Student: How does a small helical binder cover a surface where exposed tyrosines lie among arginines and glutamates, so that greasy rings and charges both need partners? The target is a bacterial transcription regulator PadR N-terminal domain-containing protein.

Its sequence is: MPPLRDHLPLRPVEFEILLTLAPGERHGYAIIQETESRSQGAIRLETGTLYRALHRLVQEGLVTPIERRPADDGGDERRRYYALTALGRKAAAAEATRMARLVAAARAARLIPAASIP

The starting minibinder, of 67 residues, is: SRAELLQALEFKAFLQKALKTFVSFFIEEYEKNGGLSPKQEADYRQAMAQMKREFEEFDREIEEAKQ

The predicted pose of the binder on its target:
Amino acid sequence: MPPLRDHLPLRPVEFEILLTLAPGERHGYAIIQETESRSQGAIRLETGTLYRALHRLVQEGLVTPIERRPADDGGDERRRYYALTALGRKAAAAEATRMARLVAAARAARLIPAASIP
Amino acid sequence: SRAELLQALEFKAFLQKALKTFVSFFIEEYEKNGGLSPKQEADYRQAMAQMKREFEEFDREIEEAKQ
């Protein structure tokens, strides 16, 4: 199995998805909503972009689809959610660590304003 | 190429399953709340338009591959 660090950096959309799934499984619309909310409306994933990224993350073993039957709705169709795999959680943590080091360097270089953040 | 066609068909199948879940979420929200919020309605319309374009592209690619 190739080392996790050989897959870094993640594409930005890939990290957004993994970050959104860290607290638990989500369906695709929830990922779009939470990504938009996290950026305070500045970034919104298009559905095509989202599902191409999800498909790739599933193929890479970082995300897994979960099929659940909605008990309360009486429908026969299974619903698809997405969850992090163990490898996906490790990849998200590693990417977050890499980005934290870059932010610290940028702050030390005065590219980021000193703590005037609300 | 044949490899590109098979890849497109595989992704189309993935997207069809994802679409079912996407639609089911909005039906559930509608039933629970007696309707959708204006934002939910706009989000649904936008997503359906984007999906329609994706499926139209796949159909075109499939037709071209039959040539």

Tutor: We can compare each binder variant with the parent sequence, the best design up to that point. The structures are models and the binding effects are computed from them, not measured.

Student: Suppose the starting binder acquires p.Glu10Ser. Which way does binding move?

Tutor: Sharply downward, in the prediction. Glu10, in the binder's first helix, only grazes the target's His55 and Gln59, yet the serine variant has no reliable placement. Such faint contacts don't explain the loss.

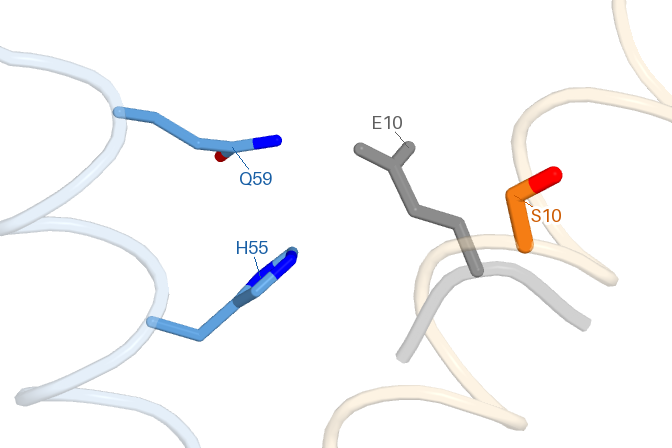
The p.Glu10Ser variant is laid onto the parent's pose, with the old side chain gray, the new one orange, and target His55 and Gln59 blue. These views use one predicted model apiece and draw its polar contacts as dashes; the text follows the consensus of the predictions, so the two can differ.

Student: Is binding gained or reduced with p.Lys17Ala/p.Ile27Arg?

Tutor: Gained, as modelled, and this becomes the parent sequence. Lys17 puts a positive charge beside the target's Arg80, while alanine touches it without that repulsion. Ile27 has no steady partner, while arginine forms a salt bridge with target Glu77. Either change in charge could be responsible.

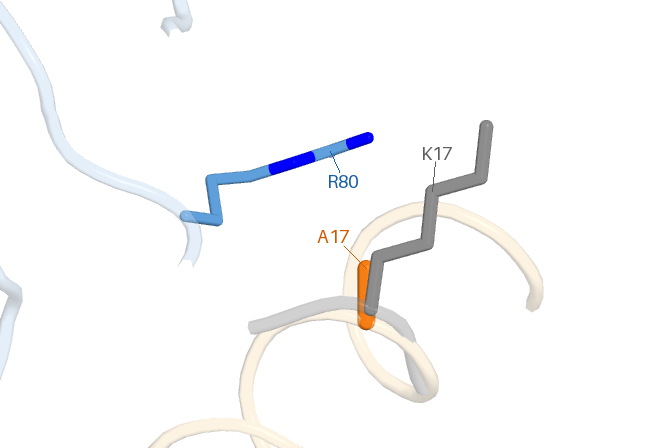
The p.Lys17Ala replacement is shown with target Arg80.

Student: What does p.Phe26Leu do to affinity?

Tutor: It lowers predicted affinity. Phe26, in the first helix, rests against the target's Tyr29, which leucine hardly reaches, and the binder's Phe25 loses that tyrosine too. A broad ring probably covers it better.

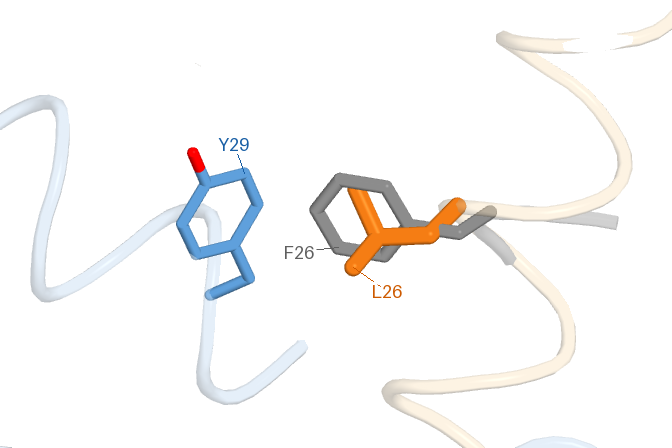
The p.Phe26Leu replacement is shown with target Tyr29.

Student: What is your verdict on p.Ala18Glu?

Tutor: Neutral; computed binding is about flat, so alanine stays. Glutamate keeps alanine's contact with target Tyr51 and adds a hydrogen bond to target Tyr82. The cost of stripping water from a carboxylate may cancel that gain.

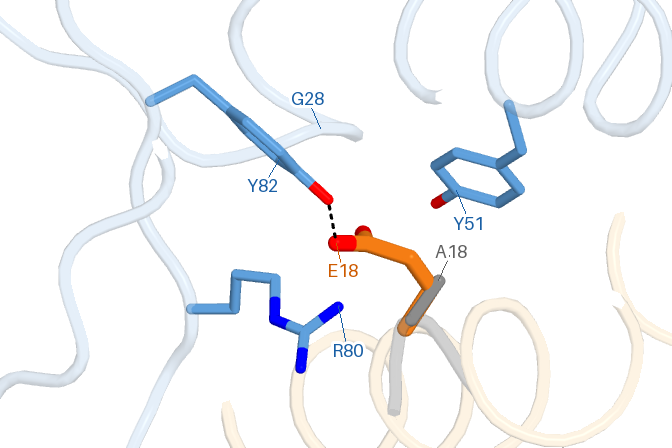
The p.Ala18Glu replacement appears with target Tyr51, Arg80 and Tyr82.

Student: If p.Ser24Lys/p.Phe25Trp is the only difference, does binding remain the same?

Tutor: No, it is predicted to fall steeply. In the parent sequence, Ser24 hydrogen-bonds to target Glu77, and Phe25 lies against target His27 and Tyr29. The variant has no convincing bound arrangement. Both replacements add bulk, so crowding is plausible, but neither is isolated.

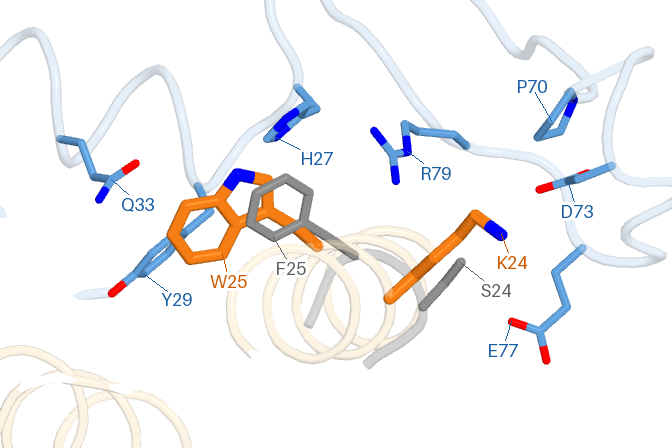
The p.Ser24Lys/p.Phe25Trp pair appears with target His27, Tyr29, Glu77 and Arg79.

Student: Which way would p.Glu10Tyr/p.Phe26His move binding?

Tutor: Far downward, by prediction. Glu10 only skims target His55 and Gln59, whereas Phe26 covers target Tyr29. A smaller, more polar histidine may serve that ring poorly, but with paired replacements and no dependable complex, the cause is uncertain.

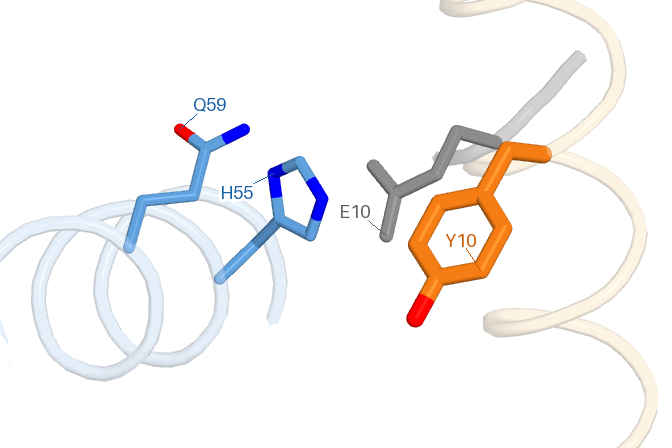
The p.Glu10Tyr replacement is overlaid on the parent's pose by target His55 and Gln59.

Student: Does p.Ala47Ile gain binding or reduce it?

Tutor: It brings a large predicted gain and joins the parent sequence. Ala47, in the second helix, scarcely meets the target's Thr47. Isoleucine nestles against target Tyr29, Ile32 and Thr47, apparently filling a hydrophobic hollow that a methyl group leaves open.

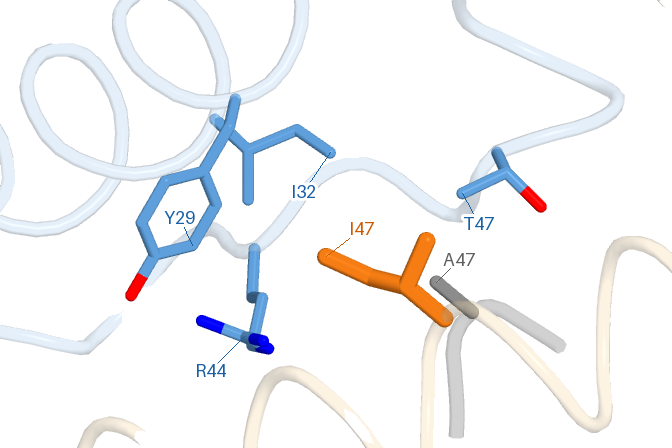
The p.Ala47Ile replacement is shown with target Tyr29, Ile32, Arg44 and Thr47.

Student: How does p.Thr21Gln/p.Phe22Tyr affect affinity?

Tutor: Modelled affinity drops greatly. Gln21 keeps threonine's hydrogen bond to the backbone of target Arg80 but loses target His27, and binder Ser24 loses its hydrogen bonds to target Arg79. Tyr22 retains phenylalanine's contact with target Tyr29 and adds a hydrogen bond to target Tyr51. The larger side chains may unsettle the first helix despite that addition.

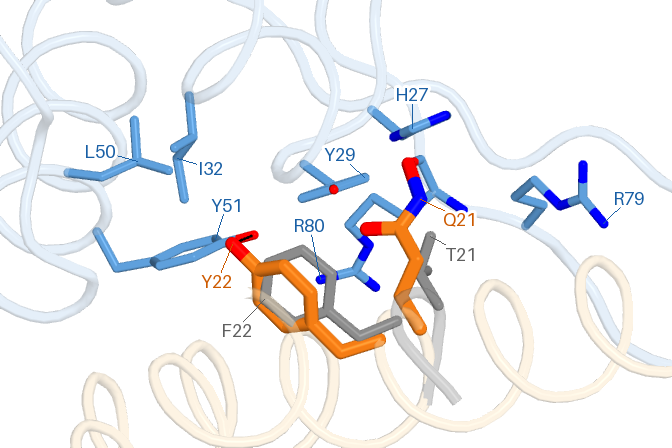
The p.Thr21Gln/p.Phe22Tyr pair appears with target His27, Tyr29, Tyr51, Arg79 and Arg80.

Student: How would you judge p.Phe22Gln/p.Glu28Asp?

Tutor: Neutral; predicted binding is much the same, and neither is kept. Gln22 still touches target Tyr29 and hydrogen-bonds to its backbone, perhaps compensating for the lost ring. Asp28 preserves glutamate's salt bridge to target Arg79.

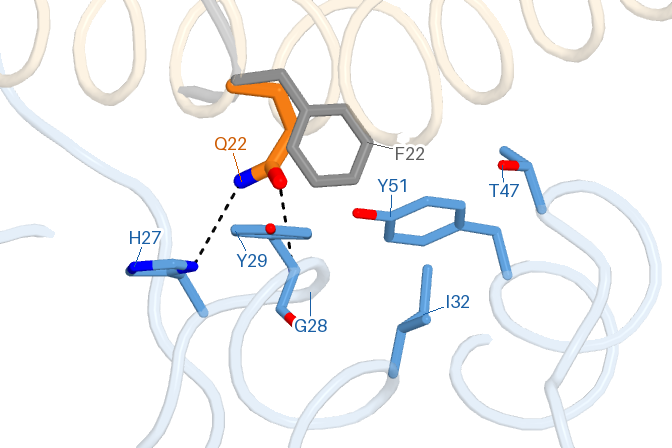
The p.Phe22Gln replacement is shown with target Tyr29, Ile32 and Tyr51.

Student: With only p.Phe26Trp/p.Lys39Asp changed, would binding stay level?

Tutor: No, a large decrease is expected. Phe26 meets target Tyr29, while Lys39, in the second helix, pairs with target Glu36 close to target Arg44. Aspartate might suit that arginine but repel the glutamate, and tryptophan may be too large. The variant cannot be placed reliably, so these remain guesses.

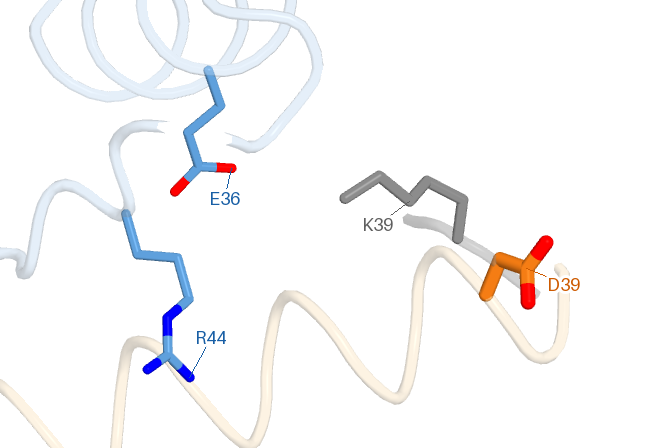
The p.Lys39Asp replacement appears with target Glu36 and Arg44.

Student: Imagine the parent sequence with p.Phe14Thr/p.Asp43Trp. Where does binding go?

Tutor: A long way down, as computed. Phe14 spans the target's Tyr51, Leu54, His55, Val58 and Tyr82. Asp43 hydrogen-bonds to target Tyr29 and pairs with target Arg44. No credible complex emerges, perhaps because threonine cannot cover that patch, or because tryptophan cannot supply that charge.

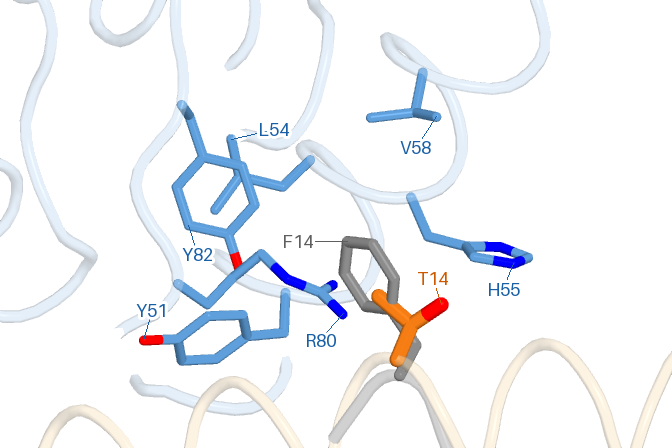
The p.Phe14Thr replacement is overlaid on the parent's pose by target Tyr51, Leu54, His55, Val58 and Tyr82.

Student: Is binding gained or reduced with p.Gln40Tyr/p.Ile47Val?

Tutor: Reduced, in the model. Tyr40 makes fuller contact with target Tyr29 than glutamine does, but Val47 loses target Tyr29 and Ile32 and only brushes target Arg44 and Thr47. That fits a need for isoleucine's reach, although the tyrosine could contribute.

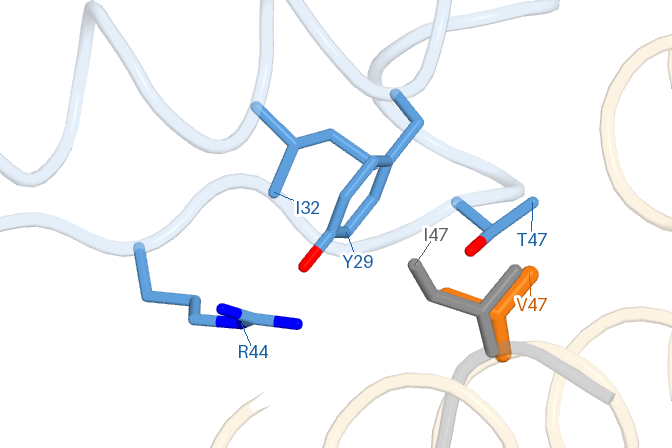
The p.Ile47Val replacement is shown with target Tyr29, Ile32, Arg44 and Thr47.

Student: What does p.Thr21Gln/p.Arg60Ala do to affinity?

Tutor: It lowers the expected affinity. Binder position 60 has no steady target contact either way. Gln21 again loses target His27, and binder Ser24 again lets go of target Arg79. The repetition suggests that compact threonine fits better.

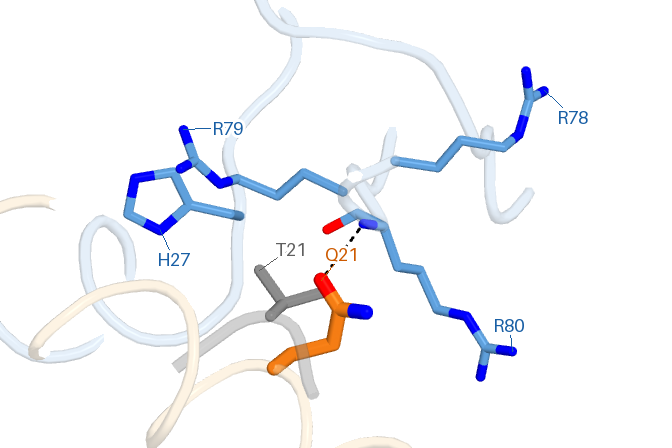
The p.Thr21Gln replacement appears with target His27, Arg79 and Arg80.

Student: What verdict does p.Phe25His/p.Glu54Thr get?

Tutor: Neutral; modelled binding holds roughly steady, and the parent sequence stands. His25 keeps phenylalanine's contacts with target His27 and Tyr29. Thr54 gives up glutamate's salt bridge to target Arg52, but binder Glu57 takes it over, possibly compensating.

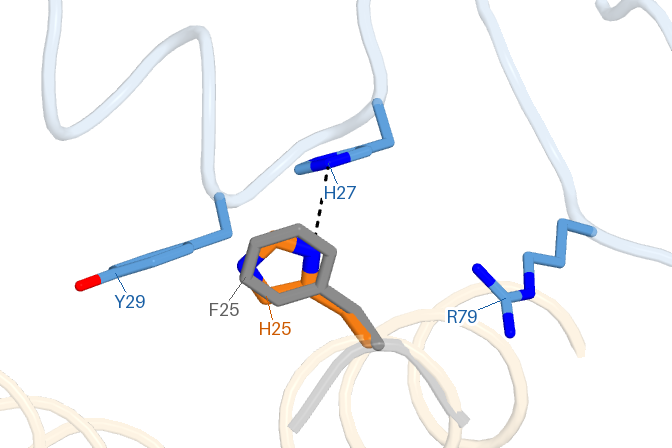
The p.Phe25His replacement is shown with target His27, Tyr29 and Arg79.

Student: Would binding be unchanged with just p.Phe26Pro/p.Met51Val?

Tutor: No, it is predicted to decrease heavily. Phe26 and Met51 lean on target Tyr29 and Tyr51 respectively, and the variant finds no trustworthy position. Proline may disrupt the first helix, and valine lacks methionine's length.

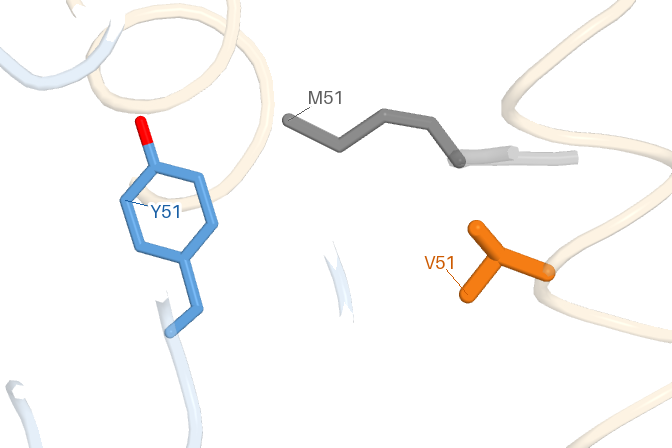
The p.Met51Val replacement is overlaid on the parent's pose by target Tyr51.

Student: If the present parent sequence acquires p.Glu10Ser, which way does binding move?

Tutor: Probably nowhere; the prediction is about flat, so it isn't adopted. Serine hydrogen-bonds to target His55, which glutamate only grazes. The contrast with the starting design suggests that this replacement's effect depends on the rest of the binder.

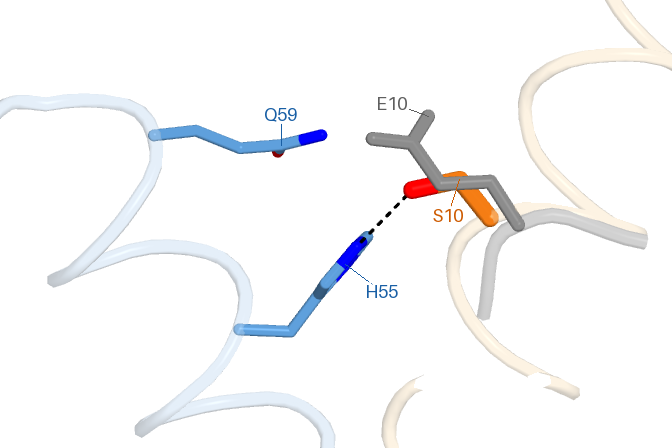
The p.Glu10Ser replacement appears with target His55 and Gln59.

Student: Is binding gained or reduced with p.Glu10Ser/p.Phe58Val?

Tutor: Gained, by prediction, and both enter the parent sequence. Ser10 again bonds to target His55, while binder position 58 only skims target Arg52 before and after. Elsewhere, binder Gln7 gains a hydrogen bond to target Gln59, and binder Glu61 a salt bridge to target Arg52. Since serine alone is neutral, valine or the combination seems responsible, perhaps by letting the helices settle differently.

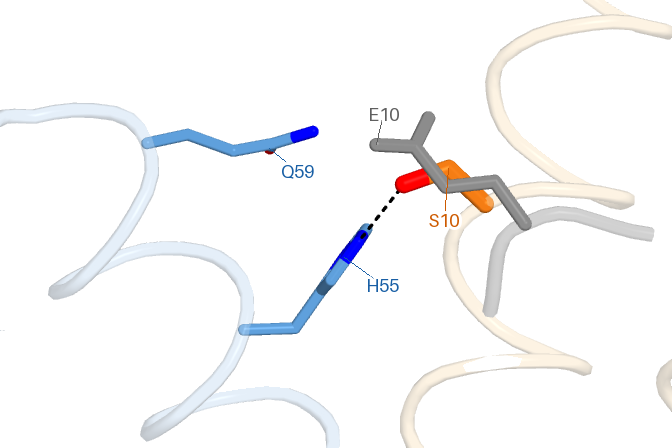
The p.Glu10Ser replacement of this pair appears with target His55 and Gln59.

Student: What happens to affinity with p.Phe14Ile/p.Glu54Gln?

Tutor: Computed affinity falls sharply. Phe14 covers target Leu54, His55, Val58 and Tyr82, and Glu54 pairs with target Arg52. The variant has no well-defined binding mode. Since threonine is tolerated at binder position 54, losing the ring is the likelier cause.

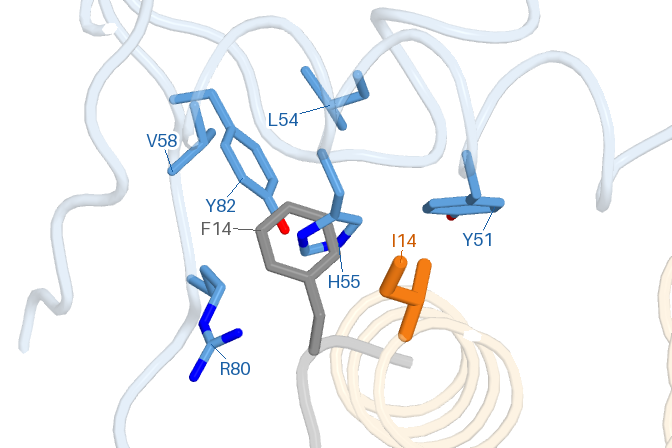
The p.Phe14Ile replacement is shown with target Leu54, His55, Val58 and Tyr82.

Student: And your verdict on p.Phe11Ser/p.Leu15Phe?

Tutor: Strongly unfavourable for predicted binding. Phe11 lies across target Tyr51, Arg52 and His55, whereas serine offers only a hydrogen bond to that histidine. Phe15 extends leucine's contact with target Tyr51 to target Gly48 and Arg52. A ring one helical turn along is apparently no substitute, though either replacement could do the harm.

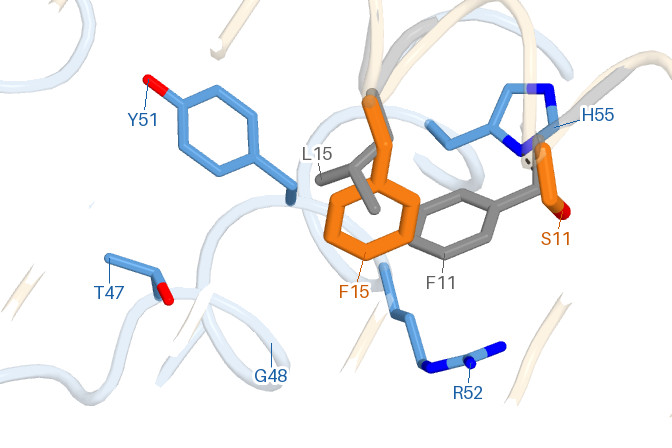
The p.Phe11Ser/p.Leu15Phe pair appears with target Gly48, Tyr51, Arg52 and His55.

Student: Which design comes out best overall?

Tutor: The one carrying p.Glu10Ser/p.Lys17Ala/p.Ile27Arg/p.Ala47Ile/p.Phe58Val. It is predicted to bind far better than the start, with a confidently modelled interface.

Its sequence is: SRAELLQALSFKAFLQAALKTFVSFFREEYEKNGGLSPKQEADYRQIMAQMKREFEEVDREIEEAKQ

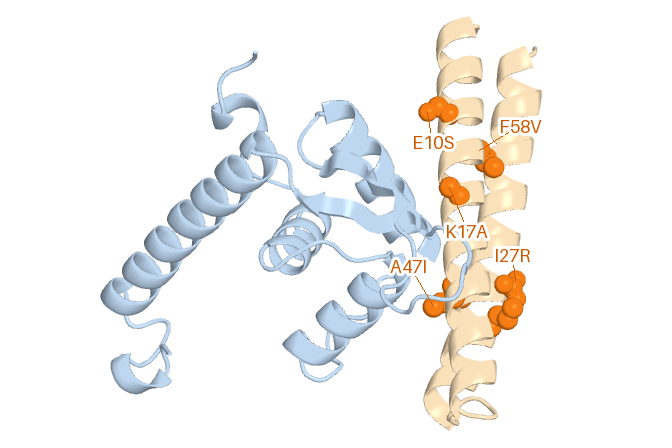
The whole final complex shows the target in pale blue, the binder in pale orange, and side chains that differ from the start as orange spheres.

Student: So what does this target want from a binder?

Tutor: The predictions favour a hydrophobic centre. Binder Phe11 and Phe14 cover the target helix bearing Tyr51 and His55, supported by binder Leu15 and Met51. Binder Phe26 and Ile47 meet target Tyr29, with the isoleucine also reaching target Ile32.

Around that centre they favour matched charges: binder Arg27 for target Glu77, an acid at binder position 28 for target Arg79, binder Asp43 for target Arg44, second-helix glutamates for target Arg52, and an uncharged binder position 17 near target Arg80. Compact Thr21 and Ser24 on the binder supply hydrogen bonds, and its positions 22 and 25 can accept polar side chains that preserve contact.

They disfavour variants that remove the binder's rings at 11 or 14, replace Phe26, shorten Ile47, or add bulk at 21 or at 24 and 25 together, though much of that evidence comes from paired replacements.